# Mutations in a minibinder against a bacterial cupin type-2 domain-containing protein

Target sequence: MTTIPKIPRRIVTGHKNGKSVIAEDAIVNNVSEDFPGLVISDIWSTDSMPVDLEKETRIPNTAIPHTPVNGSYFRYVHIPPDKDLGIMPTSAGEPHPLMHQTQTLDYIIILSGEIYLILEEGETLLKAGDIVVQRGTNHAWSNRSDTPCIQLAILLDAKK

Starting binder sequence: SDEKYARAAVKFFKGKVKVAKEKGREEAALRFIQKQLDLFRALKGLPPDPEGFRELRAALQRDASEEEVLRLLKKLLGDHPDEPVIVMYV

Predicted complex (target, then binder):
Amino acid sequence: MTTIPKIPRRIVTGHKNGKSVIAEDAIVNNVSEDFPGLVISDIWSTDSMPVDLEKETRIPNTAIPHTPVNGSYFRYVHIPPDKDLGIMPTSAGEPHPLMHQTQTLDYIIILSGEIYLILEEGETLLKAGDIVVQRGTNHAWSNRSDTPCIQLAILLDAKK
Amino acid sequence: SDEKYARAAVKFFKGKVKVAKEKGREEAALRFIQKQLDLFRALKGLPPDPEGFRELRAALQRDASEEEVLRLLKKLLGDHPDEPVIVMYV
């Protein structure tokens, strides 16, 4: 049985002499851990719609870049338990310290483990196989378990 | 209250530095905090404030009281103390 890894293998296809080929096959190397224990692997980005298939990714190394205007961002996130991030259980009425929002539409899949999605009103436990469509809402991720959660996210630049 | 996000950030920053000290990663935690506050200020059109961060850093390193850390943090947040402090794409 294969464990879902902390940092993924990425395969990128392309063309050589007009034929489809594997252009890259490697463990992702555009990885950041600015928040110690929280590991973000940046997989791909696009900066136009329709997508320009001739354009390669331009993800800055070790950065947490904004989703490109009219574009998208594809990332793979290893989220450790809150206690390992230095986050104490919150009291009633206190917001989670990592509440944030972006002006994006996010497709989020939980690949392994479990995690709470916290909104301003309400929260829900997500487990492997669950899917979230996040419509630019103020939110936080809270891993109240003893094991890491692996989250896959595709962020699409959005307008109000 | 008007200060709920700032108070949540204080507890988080203090906890983050404590855990990082135990793991020998204090400087990484402090750099992360600085990056988050620099981003917050830039998004609000505020100039860099390295002296303000130096004061907050020193207070976090000595595990100063929540009240003292909150006072120093509020100086860095300017006129926007009741907003989410941390900017993340997770």
């Amino acid at each position: 049985m294969t464990t879902i890894p902390k940092i993924p293998r990425r395969i990128v296809t392309g063309h050589k002499n007009g034929k489809s080929v594997i252009a890259e096959d490697a463990i992702v190397n555009n990885v950041s851990e600015d928040f110690p224990g929280l590991v973000i692997s940046d997989i791909w980005s696009t900066d136009s719609m329709p997508v320009d298939l001739e354009k390669e990714t331009r993800i800055p190394n070790t950065a947490i870049p904004h989703t490109p205007v009219n574009g998208s961002y594809f990332r793979y996130v290893h989220i450790p338990p809150d206690k390992d991030l230095g986050i104490m259980p919150t009291s009633a009425g206190e917001p989670h310290p990592l509440m944030h929002q972006t002006q994006t539409l996010d497709y989020i899949i939980i690949l392994s483990g479990e995690i709470y999605l916290i909104l301003e009103e309400g929260e829900t436990l997500l487990k492997a196989g669950d899917i979230v469509v996040q419509r630019g809402t103020n939110h936080a991720w809270s891993n109240r378990s003893d094991t890491p959660c692996i989250q896959l996210a595709i962020l699409l630049d959005a307008k109000k | 209250s008007d200060e709920k996000y700032a108070r949540a950030a204080v507890k988080f920053f203090k906890g983050k530095v404590k855990v990082a000290k135990e793991k020998g990663r204090e400087e990484a935690a402090l750099r992360f905090i600085q990056k988050q506050l620099d981003l917050f200020r830039a998004l609000k059109g505020l100039p860099p404030d390295p002296e303000g961060f130096r004061e907050l850093r020193a207070a976090l390193q000595r595990d100063a009281s929540e009240e003292e850390v909150l006072r120093l943090l509020k100086k860095l947040l300017g006129d926007h103390p009741d907003e989410p402090v941390i900017v993340m794409y997770v």

All structures and effects described here were predicted, and none rests on a binding measurement.

## A8W

In the model, A8W appeared to leave the binder worse at binding than the starting design, the initial baseline. A8, in the binder's first helix, had rested against target P95, whereas the mutant could not be placed reliably on the target. An indole ring was probably too bulky for this close approach.

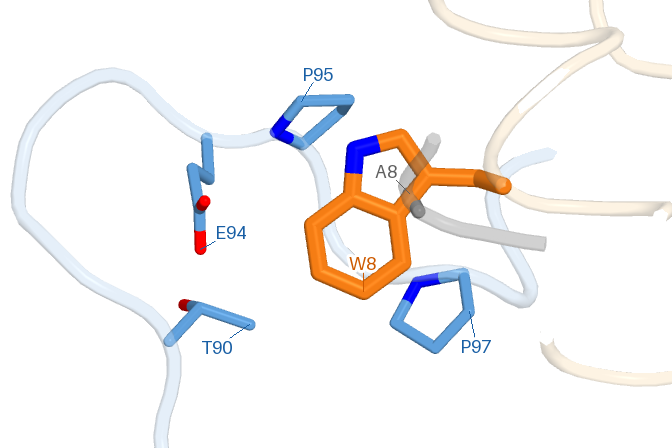
A8W near target E94, P95 and P97, with the old side chain in gray, the new one in orange and target residues in blue. These views use one predicted model apiece and draw its polar contacts as dashes; only those that persist from model to model count as bonds in the text.

## M88L

M88L yielded a binder predicted to grip the target more firmly than the baseline. In the binder's C-terminal loop, M88 had touched target F35, L98 and H100, while leucine kept only H100. Binder F32 also lost target D34. These losses did not explain the improvement, but the mutant became the baseline.

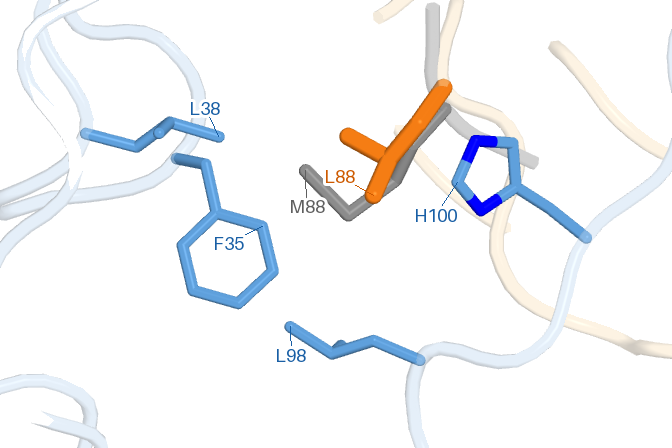
M88L with target F35, L38, L98 and H100.

## A28Q

The A28Q form was predicted to hold the target less tightly. A28, in the binder's second helix, had no persistent target contact, and glutamine reached target P36. The added contact did not account for the decline, and alanine was retained.

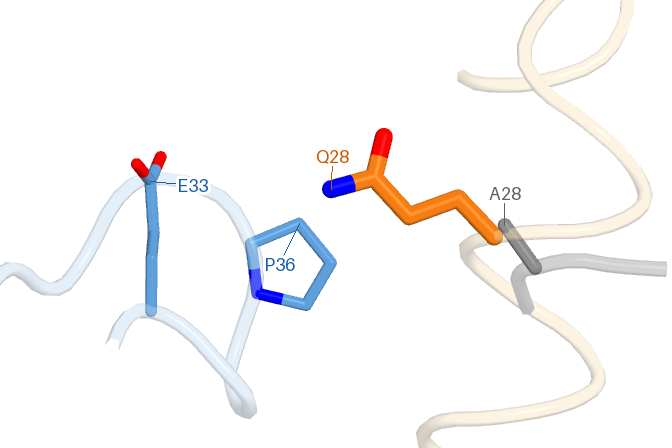
A28Q beside target E33 and P36.

## V87P

V87P appeared to weaken binding in the model. Valine in the binder's terminal loop had only grazed target P65, and proline made no lasting contact, although binder F32 regained target D34. Proline's backbone restriction may have suited the loop poorly in this baseline, which stayed unchanged.

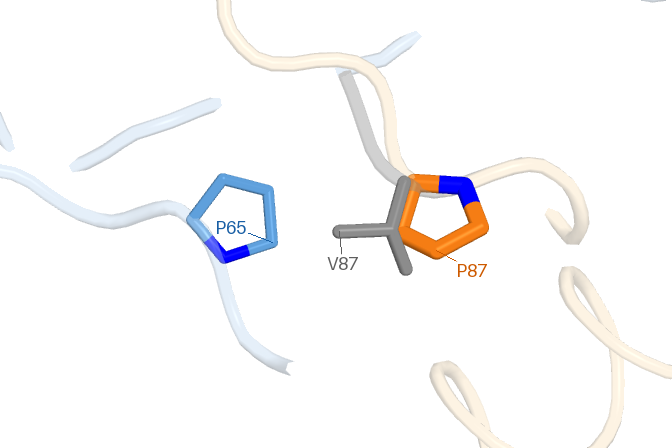
V87P near target P65.

## L88Y

L88Y gave a binder with a looser predicted grip than the baseline. Tyrosine kept leucine's contact with target H100 and added target L38, but neighboring binder Y89 lost target H66 and T102. The rigid ring may have been awkward to accommodate within the loop, and it was not kept.

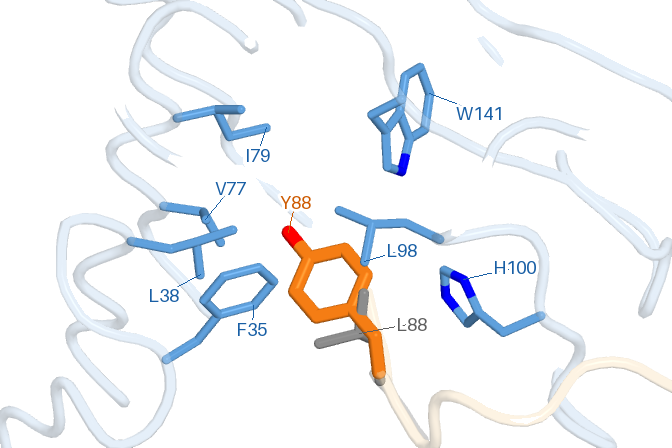
L88Y among target F35, L38, L98, H100 and W141.

## Y5F/F32L/L39Q/Y89R

The Y5F/F32L/L39Q/Y89R form was predicted to bind far less tightly and was discarded. In the baseline, binder Y5 had hydrogen-bonded to target E120 and N138, F32 had lain against target F35 and P36, and L39 against target P65. Binder Y89 had touched target P65, H66, T102 and L155. No reliable complex emerged for the mutant. It removed hydrogen-bonding capacity and hydrophobic surface together, so no single mutation could be blamed.

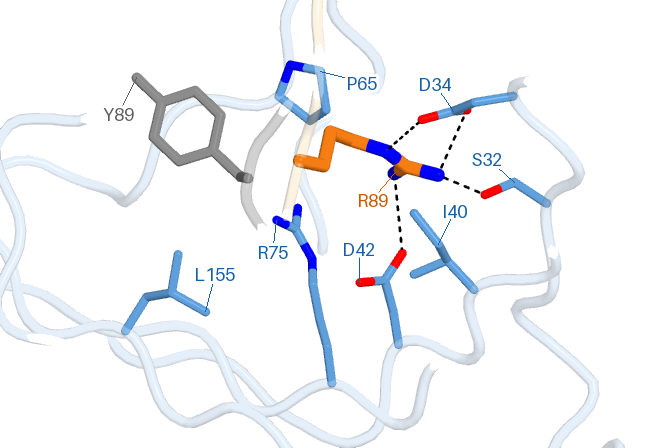
Y89R, one mutation of this mutant, with target D34, I40, P65, R75 and L155.

## V90A

In the model, V90A left the binder worse at binding, and valine stayed. The binder's last residue, V90, had nestled against target I40 and V77 while its backbone hydrogen-bonded to target H100, H139 and W141. Alanine kept only the H100 bond, and binder Y89 lost target T102. Valine's branched side chain probably filled a hydrophobic recess and thereby positioned the terminal backbone.

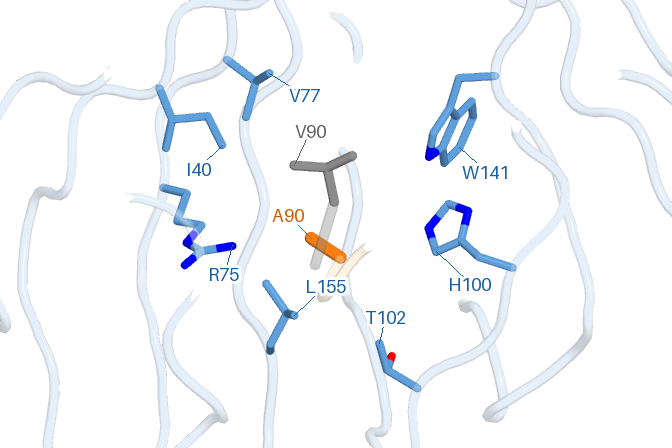
V90A with target I40, V77, H100 and W141.

## K16L

K16L yielded a firmer predicted grip and became the baseline. Lysine in the binder's first helix had hydrogen-bonded to the backbone of target L85, whereas leucine made nonpolar contact with target L85 and F35. Binder A8, V19 and R25 gained target P97, G86 and P36, respectively, while binder F12 lost F35 and F32 lost P36. Covering this hydrophobic patch was apparently worth more than the hydrogen bond.

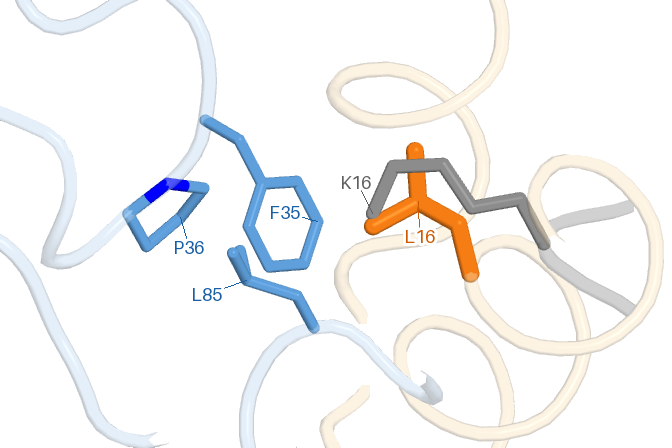
K16L with target F35, P36 and L85.

## Y89M

The Y89M form gripped less tightly in the prediction and was not adopted. Methionine preserved the loop residue's contacts with target P65 and T102 and its backbone hydrogen bond to target R75, but lost target H66, T67 and L155. A narrow, flexible chain seemed unable to replace the broad aromatic ring.

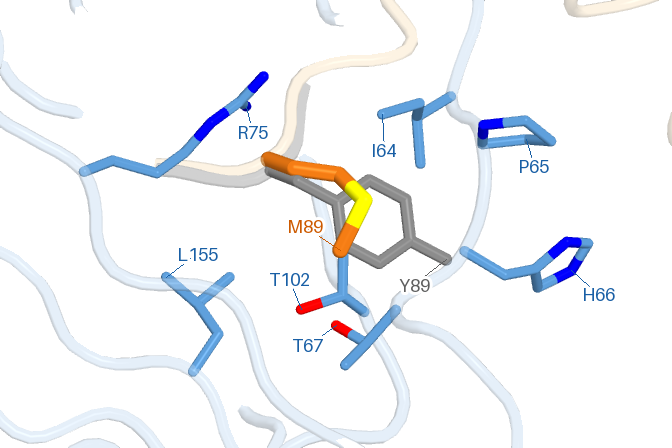
Y89M with target P65, H66, T67, R75, T102 and L155.

## F32L

F32L appeared to leave modelled binding about the same. In the binder's second helix, phenylalanine had touched target D34, and leucine reached F35 and P36 as well. Binder F12 and Q36 gained target F35, and L16 gained P36. However, binder K35 lost its salt bridge to target D34, and V19 and R25 lost their recently formed contacts. The changes plausibly cancelled, and F32 was retained.

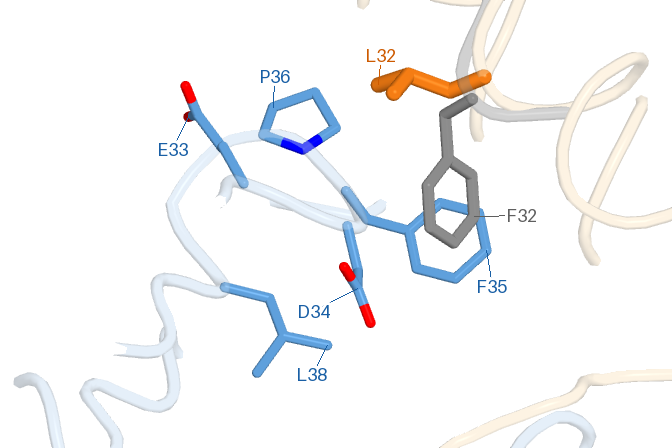
F32L beside target D34, F35, P36 and L38.

## L88G

L88G gave a binder predicted to grip about as firmly as the baseline, which remained in place. Leucine had rested on target H100, while glycine only brushed H100 and T102. Binder Y89 exchanged target H66, T102 and L155 for I40, and binder F32 and L43 gained target L38 and H66, respectively. Either leucine had contributed little or the rearrangement compensated for its removal.

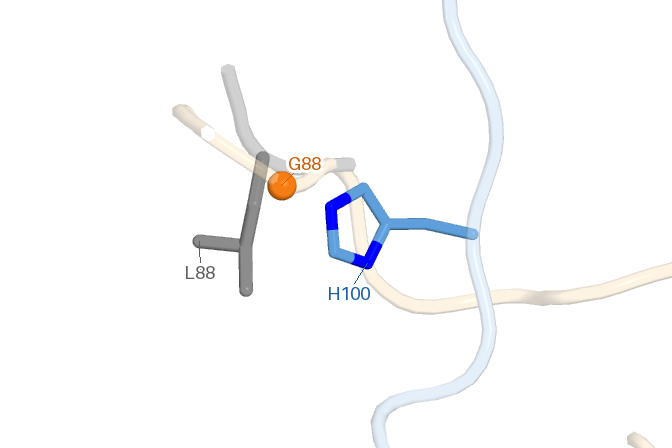
L88G next to target H100.

## L88M

The L88M form was predicted to grip more tightly and became the baseline. The restored methionine touched target L38 and L98 in addition to H100. Binder F32 gained target L38, L43 gained H66, and K35 hydrogen-bonded to the backbone of target A63, while binder Y89 lost H66, T102 and L155. Leucine had been favored before K16L was present, so the preference at position 88 may have depended on the surrounding interface.

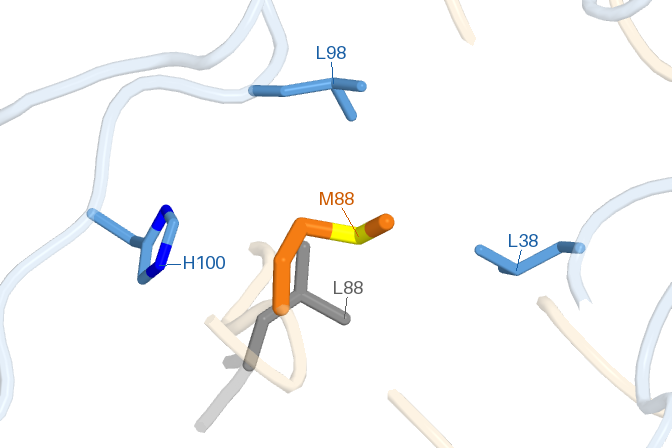
L88M with target L38, L98 and H100.

## V90K

In the model, V90K left the binder far worse at binding and was rejected. Valine's contacts with target V77 and W141 disappeared, as did its backbone hydrogen bonds to target H100, H139 and W141. Lysine merely skimmed target R75, T102 and L155, and binder K35, L43 and V87 also lost contacts. A long, charged side chain probably could not occupy the hydrophobic recess, particularly near the positive charge of R75.

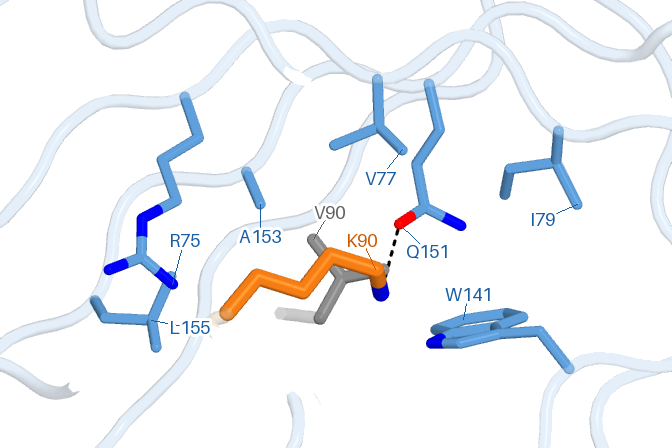
V90K with target R75, V77, W141 and L155.

## G15N/V19L/R25K/V87P

G15N/V19L/R25K/V87P yielded a firmer predicted grip, and all four mutations entered the baseline. In the binder's first helix, N15 settled against target G86, which glycine had only grazed, and L19 reached target D84 and L85 instead of G86. Binder K25 kept arginine's contact with target P36, and P87 kept valine's with target P65. Binder A28 gained target F35, and the V90 side chain traded target W141 for R75.

Fuller coverage of target residues 84–86 may have helped, but no mutation's contribution was isolated. V87P, unfavorable alone in an earlier baseline, may have been either useful or simply tolerated here.

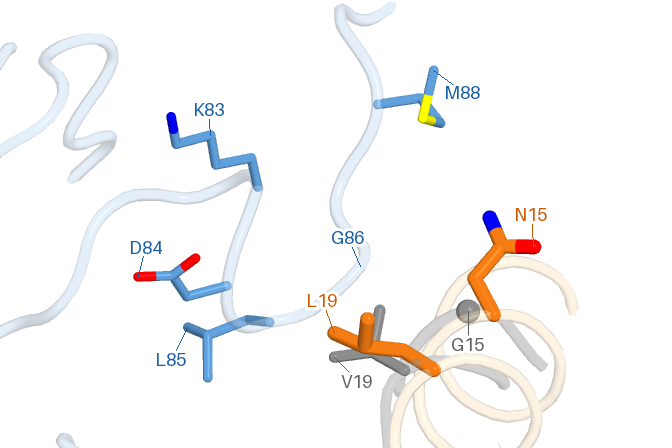
V19L and G15N beside target D84, L85 and G86.

## Y5F

The Y5F form was predicted to grip far less tightly, so tyrosine stayed. Phenylalanine in the binder's first helix still lay against target P95 and M99 but could not hydrogen-bond to target N138. Binder V90 also lost target R75. Because only a hydroxyl was removed, that group appeared to be an important anchor.

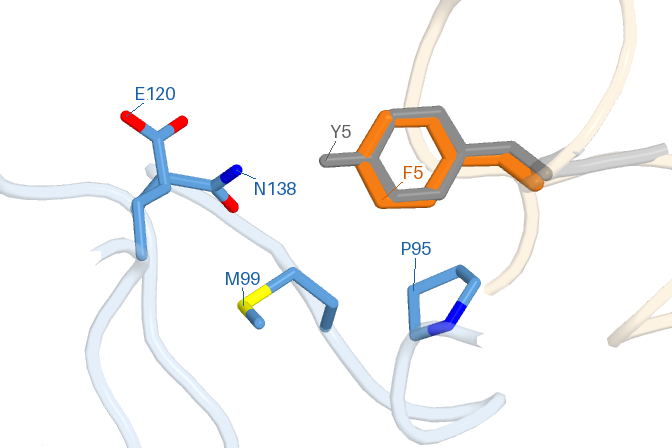
Y5F with target P95, M99, E120 and N138.

## F12E/L19E/F32Y/Y89I

F12E/L19E/F32Y/Y89I appeared to make modelled binding far worse, and no dependable bound arrangement was found. Binder F12 had covered target I87, P97 and L98, L19 had touched target D84 and L85, and F32 had met target D34 and L38. Binder Y89 had hydrogen-bonded to target D34 and lain against I40, residues 63–65 and R75. Placing glutamates on largely nonpolar surfaces and removing the Y89 ring were both plausible causes, but could not be separated. The baseline was kept.

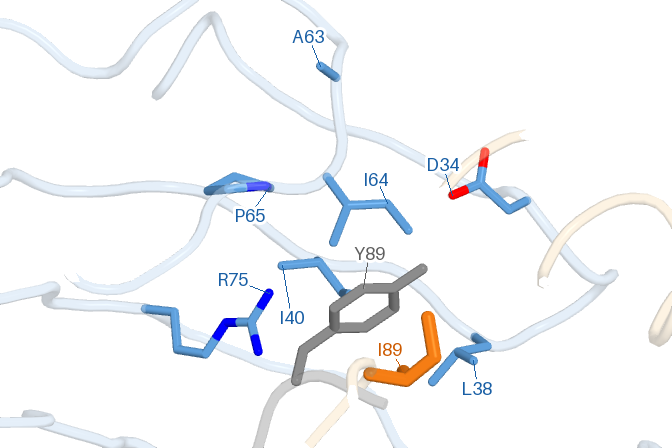
Y89I, one mutation of this mutant, with target D34, I40, A63, I64, P65 and R75.

## Final design and target preferences

The best design carried G15N/K16L/V19L/R25K/V87P, with position 88 returned to methionine. Its predicted binding was far better than that of the starting design, and its interface was modelled with confidence.

Final binder sequence: SDEKYARAAVKFFKNLVKLAKEKGKEEAALRFIQKQLDLFRALKGLPPDPEGFRELRAALQRDASEEEVLRLLKKLLGDHPDEPVIPMYV

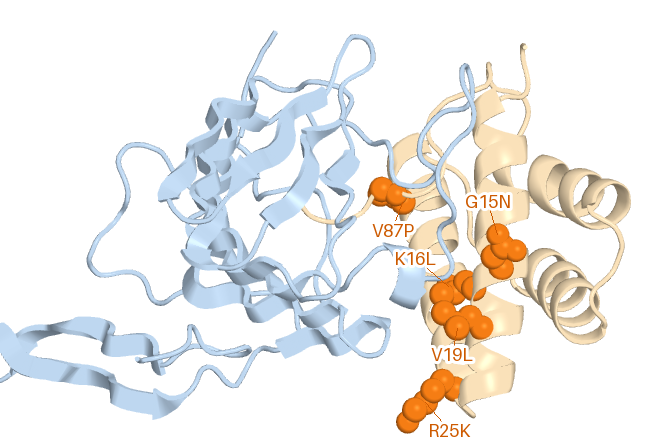
The final complex, with the target in pale blue, the binder in pale orange and side chains that differ from the start as orange spheres.

The predictions favored a binder anchored by its C-terminal loop and first helix. In the loop, they favored a compact, branched hydrophobic residue at position 90, against target V77, with its backbone bonded to target H100, H139 and W141. Tyrosine at 89 outperformed methionine, and in the final model it lay along target residues 63–65 and bonded to D34 and R75. Position 88 was more permissive, with methionine preferred in the later baseline.

In the first helix, the predictions favored tyrosine at 5 for its hydrogen bond to target N138, a small residue at 8 against target P95, and leucine at 16 against target F35 and L85. Binder F12 and L19 extended the hydrophobic face, although neither was tested alone. In the second helix, position 32 accepted phenylalanine or leucine beside target D34.

The changes most clearly disfavored in the models were removal of the Y5 hydroxyl and lysine at 90. Alanine at 90, tryptophan at 8, glutamine at 28 and tyrosine at 88 also lowered predicted binding, the last two despite reaching additional target residues.